# Substitutions in a nanobody modeled against Wag31

The target was cell wall synthesis protein Wag31 from Mycobacteriaceae: MTAEDVRSTEFSKPPLGKRGYDKKSVDDFLALVARRLDGRGHLGPDDVRTIVFPKPPMFQRGYDEDEVDRLLDAVVATLER

The starting nanobody, numbered sequentially along its chain, was: QVQLQESGGGLVQAGGSLRLSCAASGRTSLILVMGWYRQAPGKEREFVATINSGGSTYYADSVKGRFTISRDNAKNTVYLQMNSLKPEDTAVYYCAAAAYVFRPTSVNEELYTYWGQGTQVTVSS

Co-folded model of the target and the binder:
Amino acid sequence: MTAEDVRSTEFSKPPLGKRGYDKKSVDDFLALVARRLDGRGHLGPDDVRTIVFPKPPMFQRGYDEDEVDRLLDAVVATLER
Amino acid sequence: QVQLQESGGGLVQAGGSLRLSCAASGRTSLILVMGWYRQAPGKEREFVATINSGGSTYYADSVKGRFTISRDNAKNTVYLQMNSLKPEDTAVYYCAAAAYVFRPTSVNEELYTYWGQGTQVTVSS
């Protein structure tokens, strides 16, 4: 998984009845992930494993949780190589 | 988005106390973790203390037992009570915040997205 893979990823809206993860919170963290995949910073696999995102504001739907979680699992696998 | 403003810094004699404040404004509902870092002249910025929205705290060993981090959710403000101050506590103190939760023991400053401008604390001998 490369920084370009992370930057180009688009997430679906969550299923009806679910609010998902807050988009800004996910975007902020993925910027940090992309920086690390470019060989900068000190983000480790344990940081990625333990991150928890808030729900979006009441009037907004966020990113689909499963899609975000799968991307982060791939990031962990990459960082552990 | 989120702005952080520190206050309460100043000059104090060794053994004295100061209380720093960090007021958050903007989309404060995004703030789940807040912390304090400090940077002395010629040194790298170092972790001081962190507190999450649930009230869990973690301290650097060098300040444990002397400093207390706390928060007032109604005011969107975090405090650092600094007691038994030493000359080696002299630094610029920065407030930092993140819009996600991570382990309290993580001292990686990169996890913090939002930063204040800093407040000077000078402890004279």

All structures here were computed, and every statement about binding is a prediction drawn from those models, not a measurement.

1. The first mutant carried Y114F in the nanobody's CDR3 loop, where Tyr114 hydrogen-bonded to the target's Asp28. Predicted binding was weaker, and the starting sequence remained the working design. The mutant could not be placed reliably on the target, so its contacts were unknown. Phenylalanine keeps the ring but lacks the hydroxyl, which suggests that donating a hydrogen bond to the aspartate mattered.

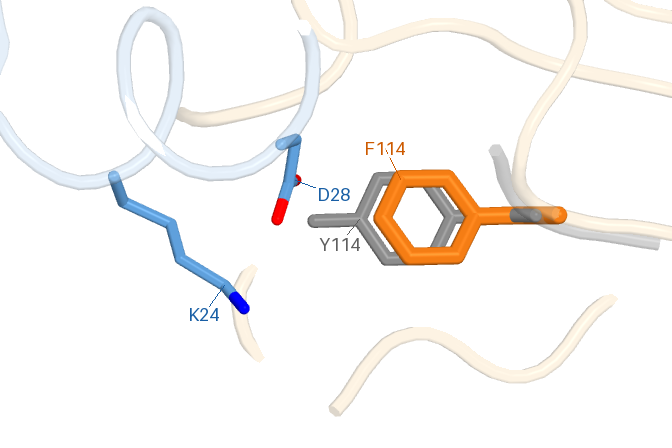
Y114F is shown near target Lys24 and Asp28, with the old side chain in gray, the new one in orange and the target's residues in blue. Only one of the repeated predictions is pictured each time, with dashes for its possible hydrogen bonds; the text follows the consensus of the predictions, so the two can differ.

2. In CDR1, L30M replaced a leucine that rested against the target's Asp22. The substitution was predicted to be tolerated, with no clear gain, and was not kept. Methionine lay against the same aspartate, while the nanobody's Ser106 and Asn108 gained hydrogen bonds to target Asp47. Those bonds brought no evident benefit, and the two similarly sized nonpolar side chains appeared interchangeable here.

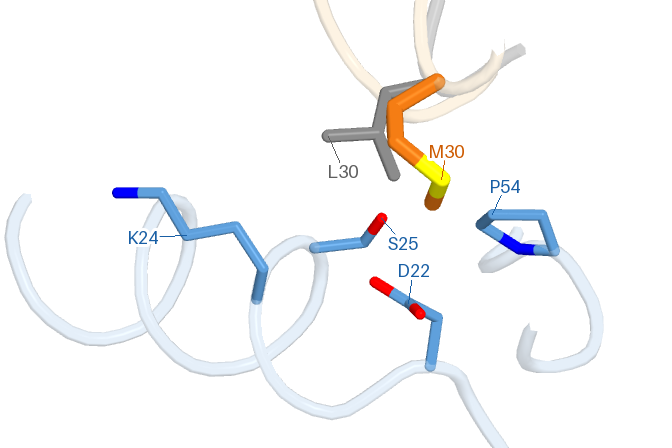
L30M is shown with target Asp22, Lys24, Ser25 and Pro54.

3. Y100F removed the hydroxyl from a CDR3 tyrosine nestled against the target's Phe29, Ile51 and Phe53. It was expected to reduce affinity, so Tyr100 stayed. No dependable model of the bound mutant emerged. Such nonpolar neighbors would ordinarily suit phenylalanine, so the hydroxyl may have had a role that these contacts did not reveal.

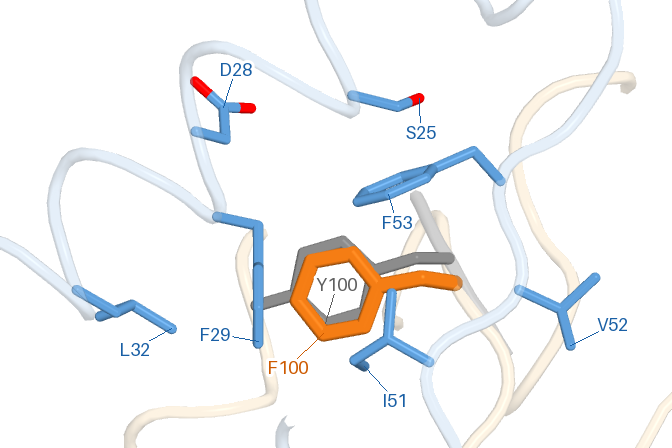
Y100F is shown among target residues including Phe29, Ile51 and Phe53.

4. V101L lengthened a CDR3 residue whose backbone hydrogen-bonded to the backbone of target Val52. Predicted binding was much stronger, and this mutant became the working design. Leu101 preserved the backbone bond and also laid its side chain against Val52, while the neighboring Tyr100 gained contact with target Asp28. Leucine's extra reach probably added nonpolar packing where valine had offered mainly a backbone attachment.

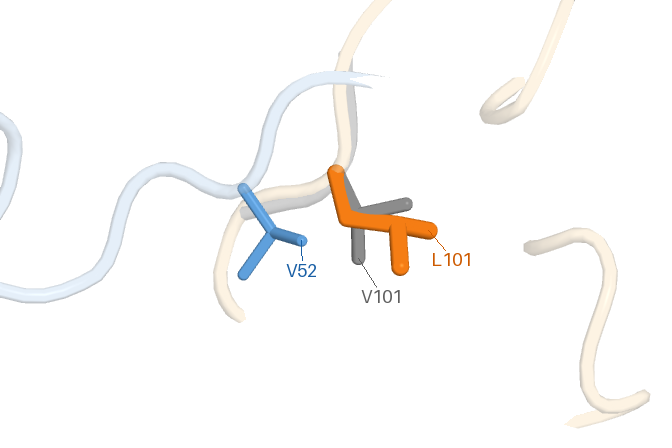
V101L is shown beside target Val52.

5. Y114N put a small amide in place of the tyrosine that hydrogen-bonded to target Asp28. The change was computed to be unfavorable and was dropped. Asn114 made no lasting contact with the target, and the nanobody's Tyr100 and Thr113 both lost their packing against Asp28. Taken with Y114F, this suggested that the position needed both reach and a polar tip, since neither a bare ring nor a short hydrogen-bond donor could stand in for tyrosine.

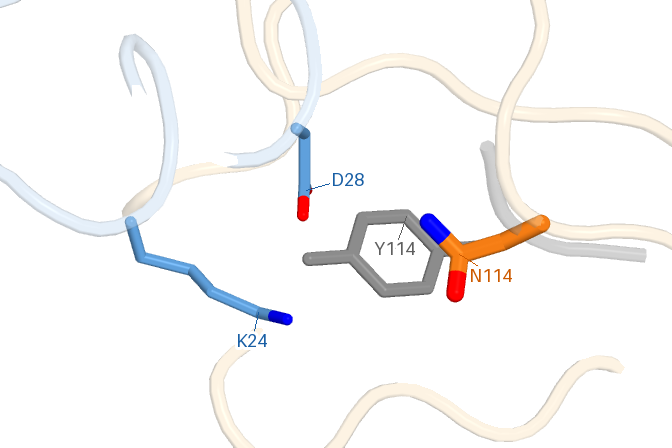
Y114N is shown with target Lys24 and Asp28.

6. R27Y exchanged a CDR1 arginine that, in the working design, formed a salt bridge with target Asp22. The substitution was expected to enhance affinity and was carried forward alongside V101L. Tyr27 gave up the salt bridge and settled against target Pro57. Aromatic rings often pack well on proline, but the benefit could also have come from removing a long, flexible, charged side chain. An exposed salt bridge can be worth little, because both partners already interact well with water.

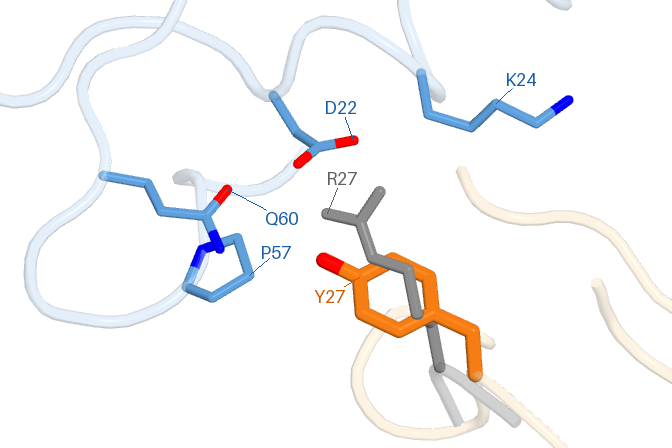
R27Y is shown with target Asp22, Lys24, Pro57 and Gln60.

7. Y100F was made again, now in a working design where Tyr100 touched target Asp28 as well as Phe29, Ile51 and Phe53. It was predicted to be severely damaging and was not adopted. Phe100 retained the nonpolar contacts but no longer met Asp28. The likely reading was that tyrosine suited a site of mixed character, with its ring against hydrophobic residues and its hydroxyl at a polar edge.

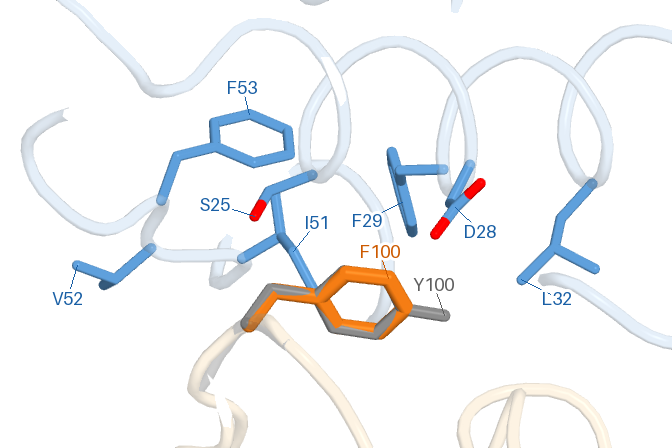
Y100F is shown with nearby target residues, including Asp28, Phe29, Ile51 and Phe53.

8. L101W enlarged the leucine that met target Val52 through both a backbone hydrogen bond and side-chain packing. Predicted binding was far weaker, and Leu101 was retained. Tryptophan made the same kinds of contact with Val52, so the contacts alone did not explain the loss. With valine also inferior to leucine, the position may have had a preferred size and shape that the rigid indole exceeded.

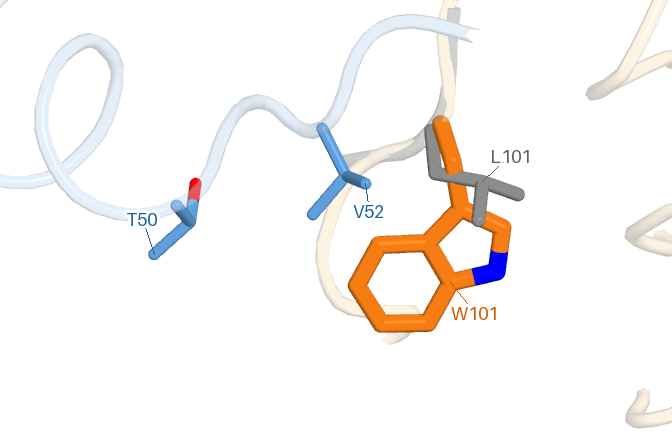
L101W is shown beside target Thr50 and Val52.

9. Y27P replaced the CDR1 tyrosine lying against target Pro57. The substitution was computed to be about neutral, and the working design kept Tyr27. Pro27 had no persistent contact with the target. Because giving up the ring's packing cost so little, the earlier gain from R27Y probably owed more to the departure of arginine than to a particular tyrosine contact.

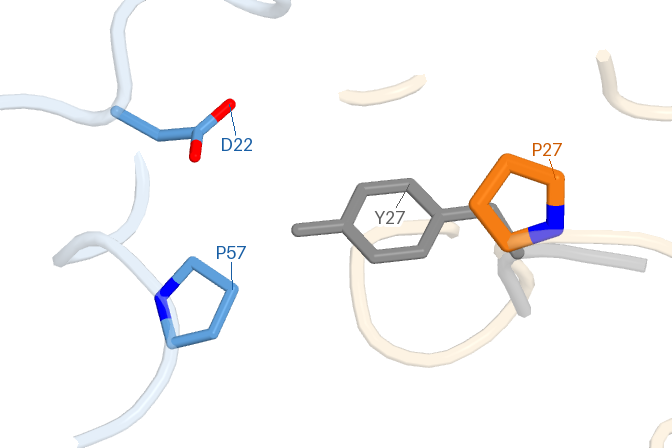
Y27P is shown with target Asp22 and Pro57.

10. L32F introduced an aromatic ring in CDR1, where the nanobody's Leu32 leaned on target Pro54. It was expected to reduce affinity sharply and was discarded. Phe32 still touched Pro54, and the nanobody's Arg103 gained a backbone hydrogen bond to target Thr50, but Leu101 lost its packing against target Val52. The bulkier residue may have shifted the fit enough to disturb a useful contact made by another loop.

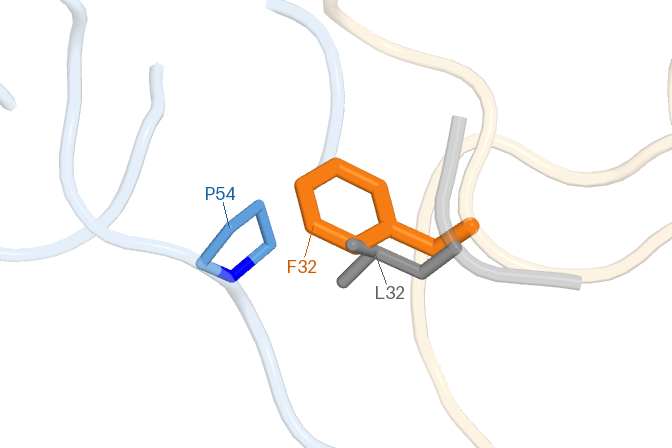
The nanobody's L32F is shown beside target Pro54.

11. S106G removed the side chain of a CDR3 serine that only grazed target Asp47. The change was computed to be highly unfavorable, so serine stayed. Gly106 had no stable target contact, and the nanobody's Tyr100 lost its contact with target Asp28, although Arg103 gained a backbone hydrogen bond to target Thr50. So faint an original contact hardly accounted for the loss. Glycine allows the backbone much more freedom, and it may have loosened the loop's binding conformation.

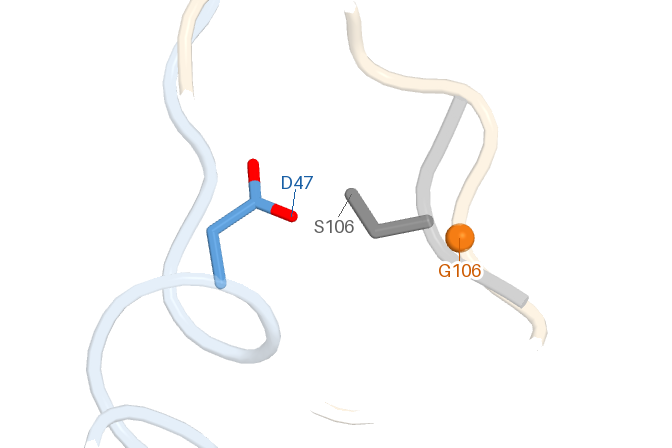
S106G is shown near target Asp47.

12. E110N shortened and neutralized a CDR3 glutamate that formed a salt bridge with target Arg35, lay against Gly41 and His42, and hydrogen-bonded to both the backbone and side chain of that histidine. Predicted binding was much weaker, and Glu110 was kept. The mutant's position on the target was too uncertain to interpret. Asparagine probably lacked the reach and charge to sustain this polar network, though the substitution could not separate those two properties.

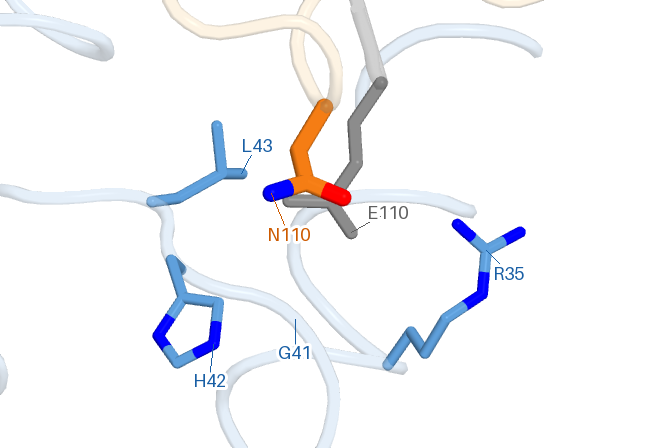
E110N is shown with target Arg35, Gly41, His42 and Leu43.

13. N108D placed a negative charge at a CDR3 position where asparagine hydrogen-bonded to target His42. It was predicted to be tolerated without clear advantage, leaving the working design unchanged. Asp108 also bonded to His42, and the nanobody's Leu30 picked up a contact with target Pro57. Asparagine and aspartate have similar shapes and can both accept a hydrogen bond, which plausibly mattered more here than charge.

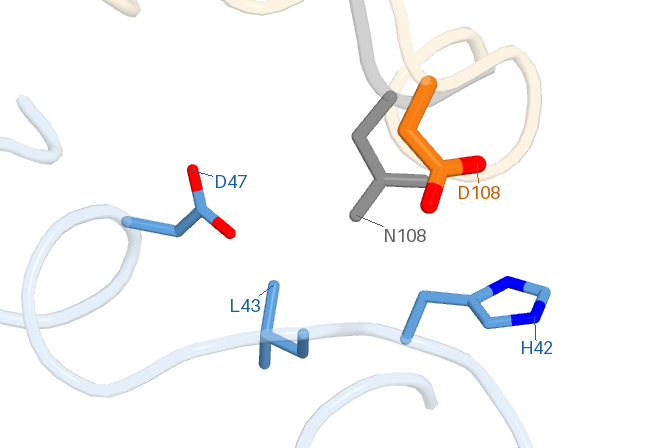
N108D is shown with target His42, Leu43 and Asp47.

14. L111V shortened a CDR3 leucine that lightly brushed the target's Phe29, Leu32, Leu43 and Asp47. The substitution was predicted to be very damaging and was set aside. Val111 packed against Asp47, as did the nanobody's Asn108, and Arg103 gained a backbone hydrogen bond to target Thr50. These additions did not explain the outcome. Leucine may have loosely covered a largely hydrophobic patch that the shorter valine could not span.

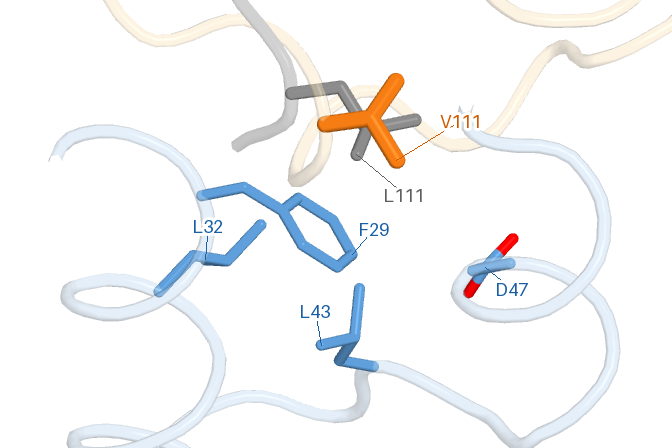
L111V is shown among target Phe29, Leu32, Leu43 and Asp47.

15. A99L enlarged a CDR3 alanine that made a backbone hydrogen bond to target Ser25. It was predicted to be advantageous and joined R27Y and V101L in the working design. Leu99 kept that bond and added packing against target Lys24 and Ser25. Elsewhere, the nanobody's Leu30 came to rest on target Pro57, and Tyr114 on target Asp28. Much as at position 101, leucine seemed to fill available space beside an existing backbone bond, perhaps using the nonpolar stem of the lysine.

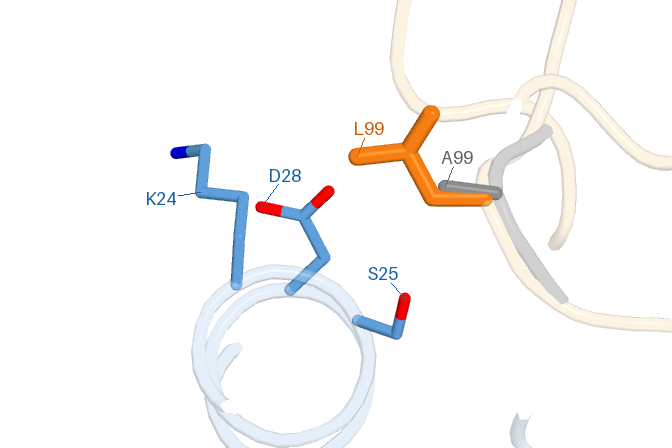
A99L is shown with target Lys24, Ser25 and Asp28.

16. F102L replaced a CDR3 phenylalanine that sat against target Ile51. Predicted binding was weaker, and Phe102 remained. Leu102 made only glancing contact with Ile51. The nanobody's Leu111 gained packing against target Leu43, but Glu110 lost a hydrogen bond to target His42. The broad aromatic ring probably covered the isoleucine better than leucine could, and it may also have helped position the rest of the loop.

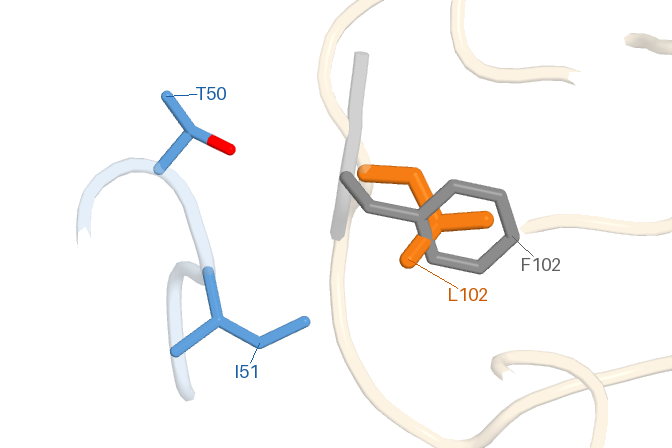
F102L is shown beside target Thr50 and Ile51.

17. Y100M put a flexible, sulfur-containing chain in place of the tyrosine that contacted target Asp28, Phe29, Ile51 and Phe53. It was expected to reduce affinity greatly and was not kept. Met100 still reached Asp28, Phe29 and Ile51 but lost Phe53, and the nanobody's Tyr114 no longer packed against target Asp28. Together with both Y100F mutants, this suggested that the site needed the whole tyrosine, since phenylalanine missed the aspartate and methionine missed part of the aromatic surface.

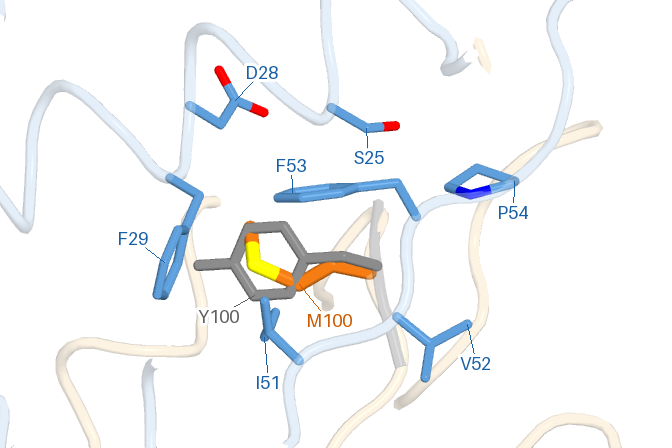
Y100M is shown among target residues including Asp28, Phe29, Ile51 and Phe53.

The best design overall carried R27Y/A99L/V101L, and its predicted binding was far stronger than that of the starting nanobody. Its sequence was: QVQLQESGGGLVQAGGSLRLSCAASGYTSLILVMGWYRQAPGKEREFVATINSGGSTYYADSVKGRFTISRDNAKNTVYLQMNSLKPEDTAVYYCAAALYLFRPTSVNEELYTYWGQGTQVTVSS

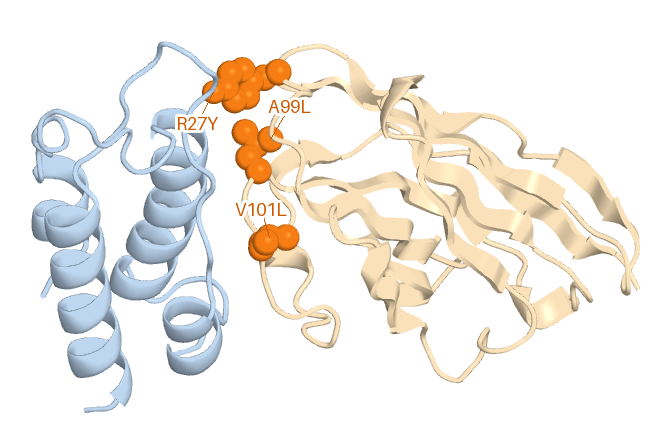
The whole final complex is shown with the target in pale blue, the nanobody in pale orange and the side chains that differ from the start as orange spheres.

The final interface was modeled with confidence and was carried mainly by CDR3. At its center, the predictions favored leucine at nanobody position 99 against target Lys24 and Ser25, tyrosine at 100 across Asp28, Phe29, Ile51 and Phe53, leucine at 101 along Val52, and phenylalanine at 102 on Ile51. Both CDR3 gains came from adding a medium-sized nonpolar side chain while preserving a backbone hydrogen bond.

Around that core, the predictions favored the nanobody's Tyr114 as a long hydrogen-bond donor to target Asp28, and Glu110 as a partner for target His42, although its salt bridge to Arg35 was absent from the final model. They also favored keeping the nanobody's Ser106 and Leu111 near target Asp47, and its Leu32 on target Pro54. Other nanobody positions were more permissive: 30 accepted leucine or methionine, 108 accepted asparagine or aspartate, and 27 did about as well with proline as with tyrosine, which was preferred to arginine. Tyr27 ended up hydrogen-bonded to target Asp22 and resting on Lys24, another sign that its earlier Pro57 contact was dispensable.

The predictions argued against oversized aromatic residues at nanobody positions 32 and 101, glycine at 106, smaller side chains at 102, 110 and 111, and the loss of either the ring or the hydroxyl at 100 and 114.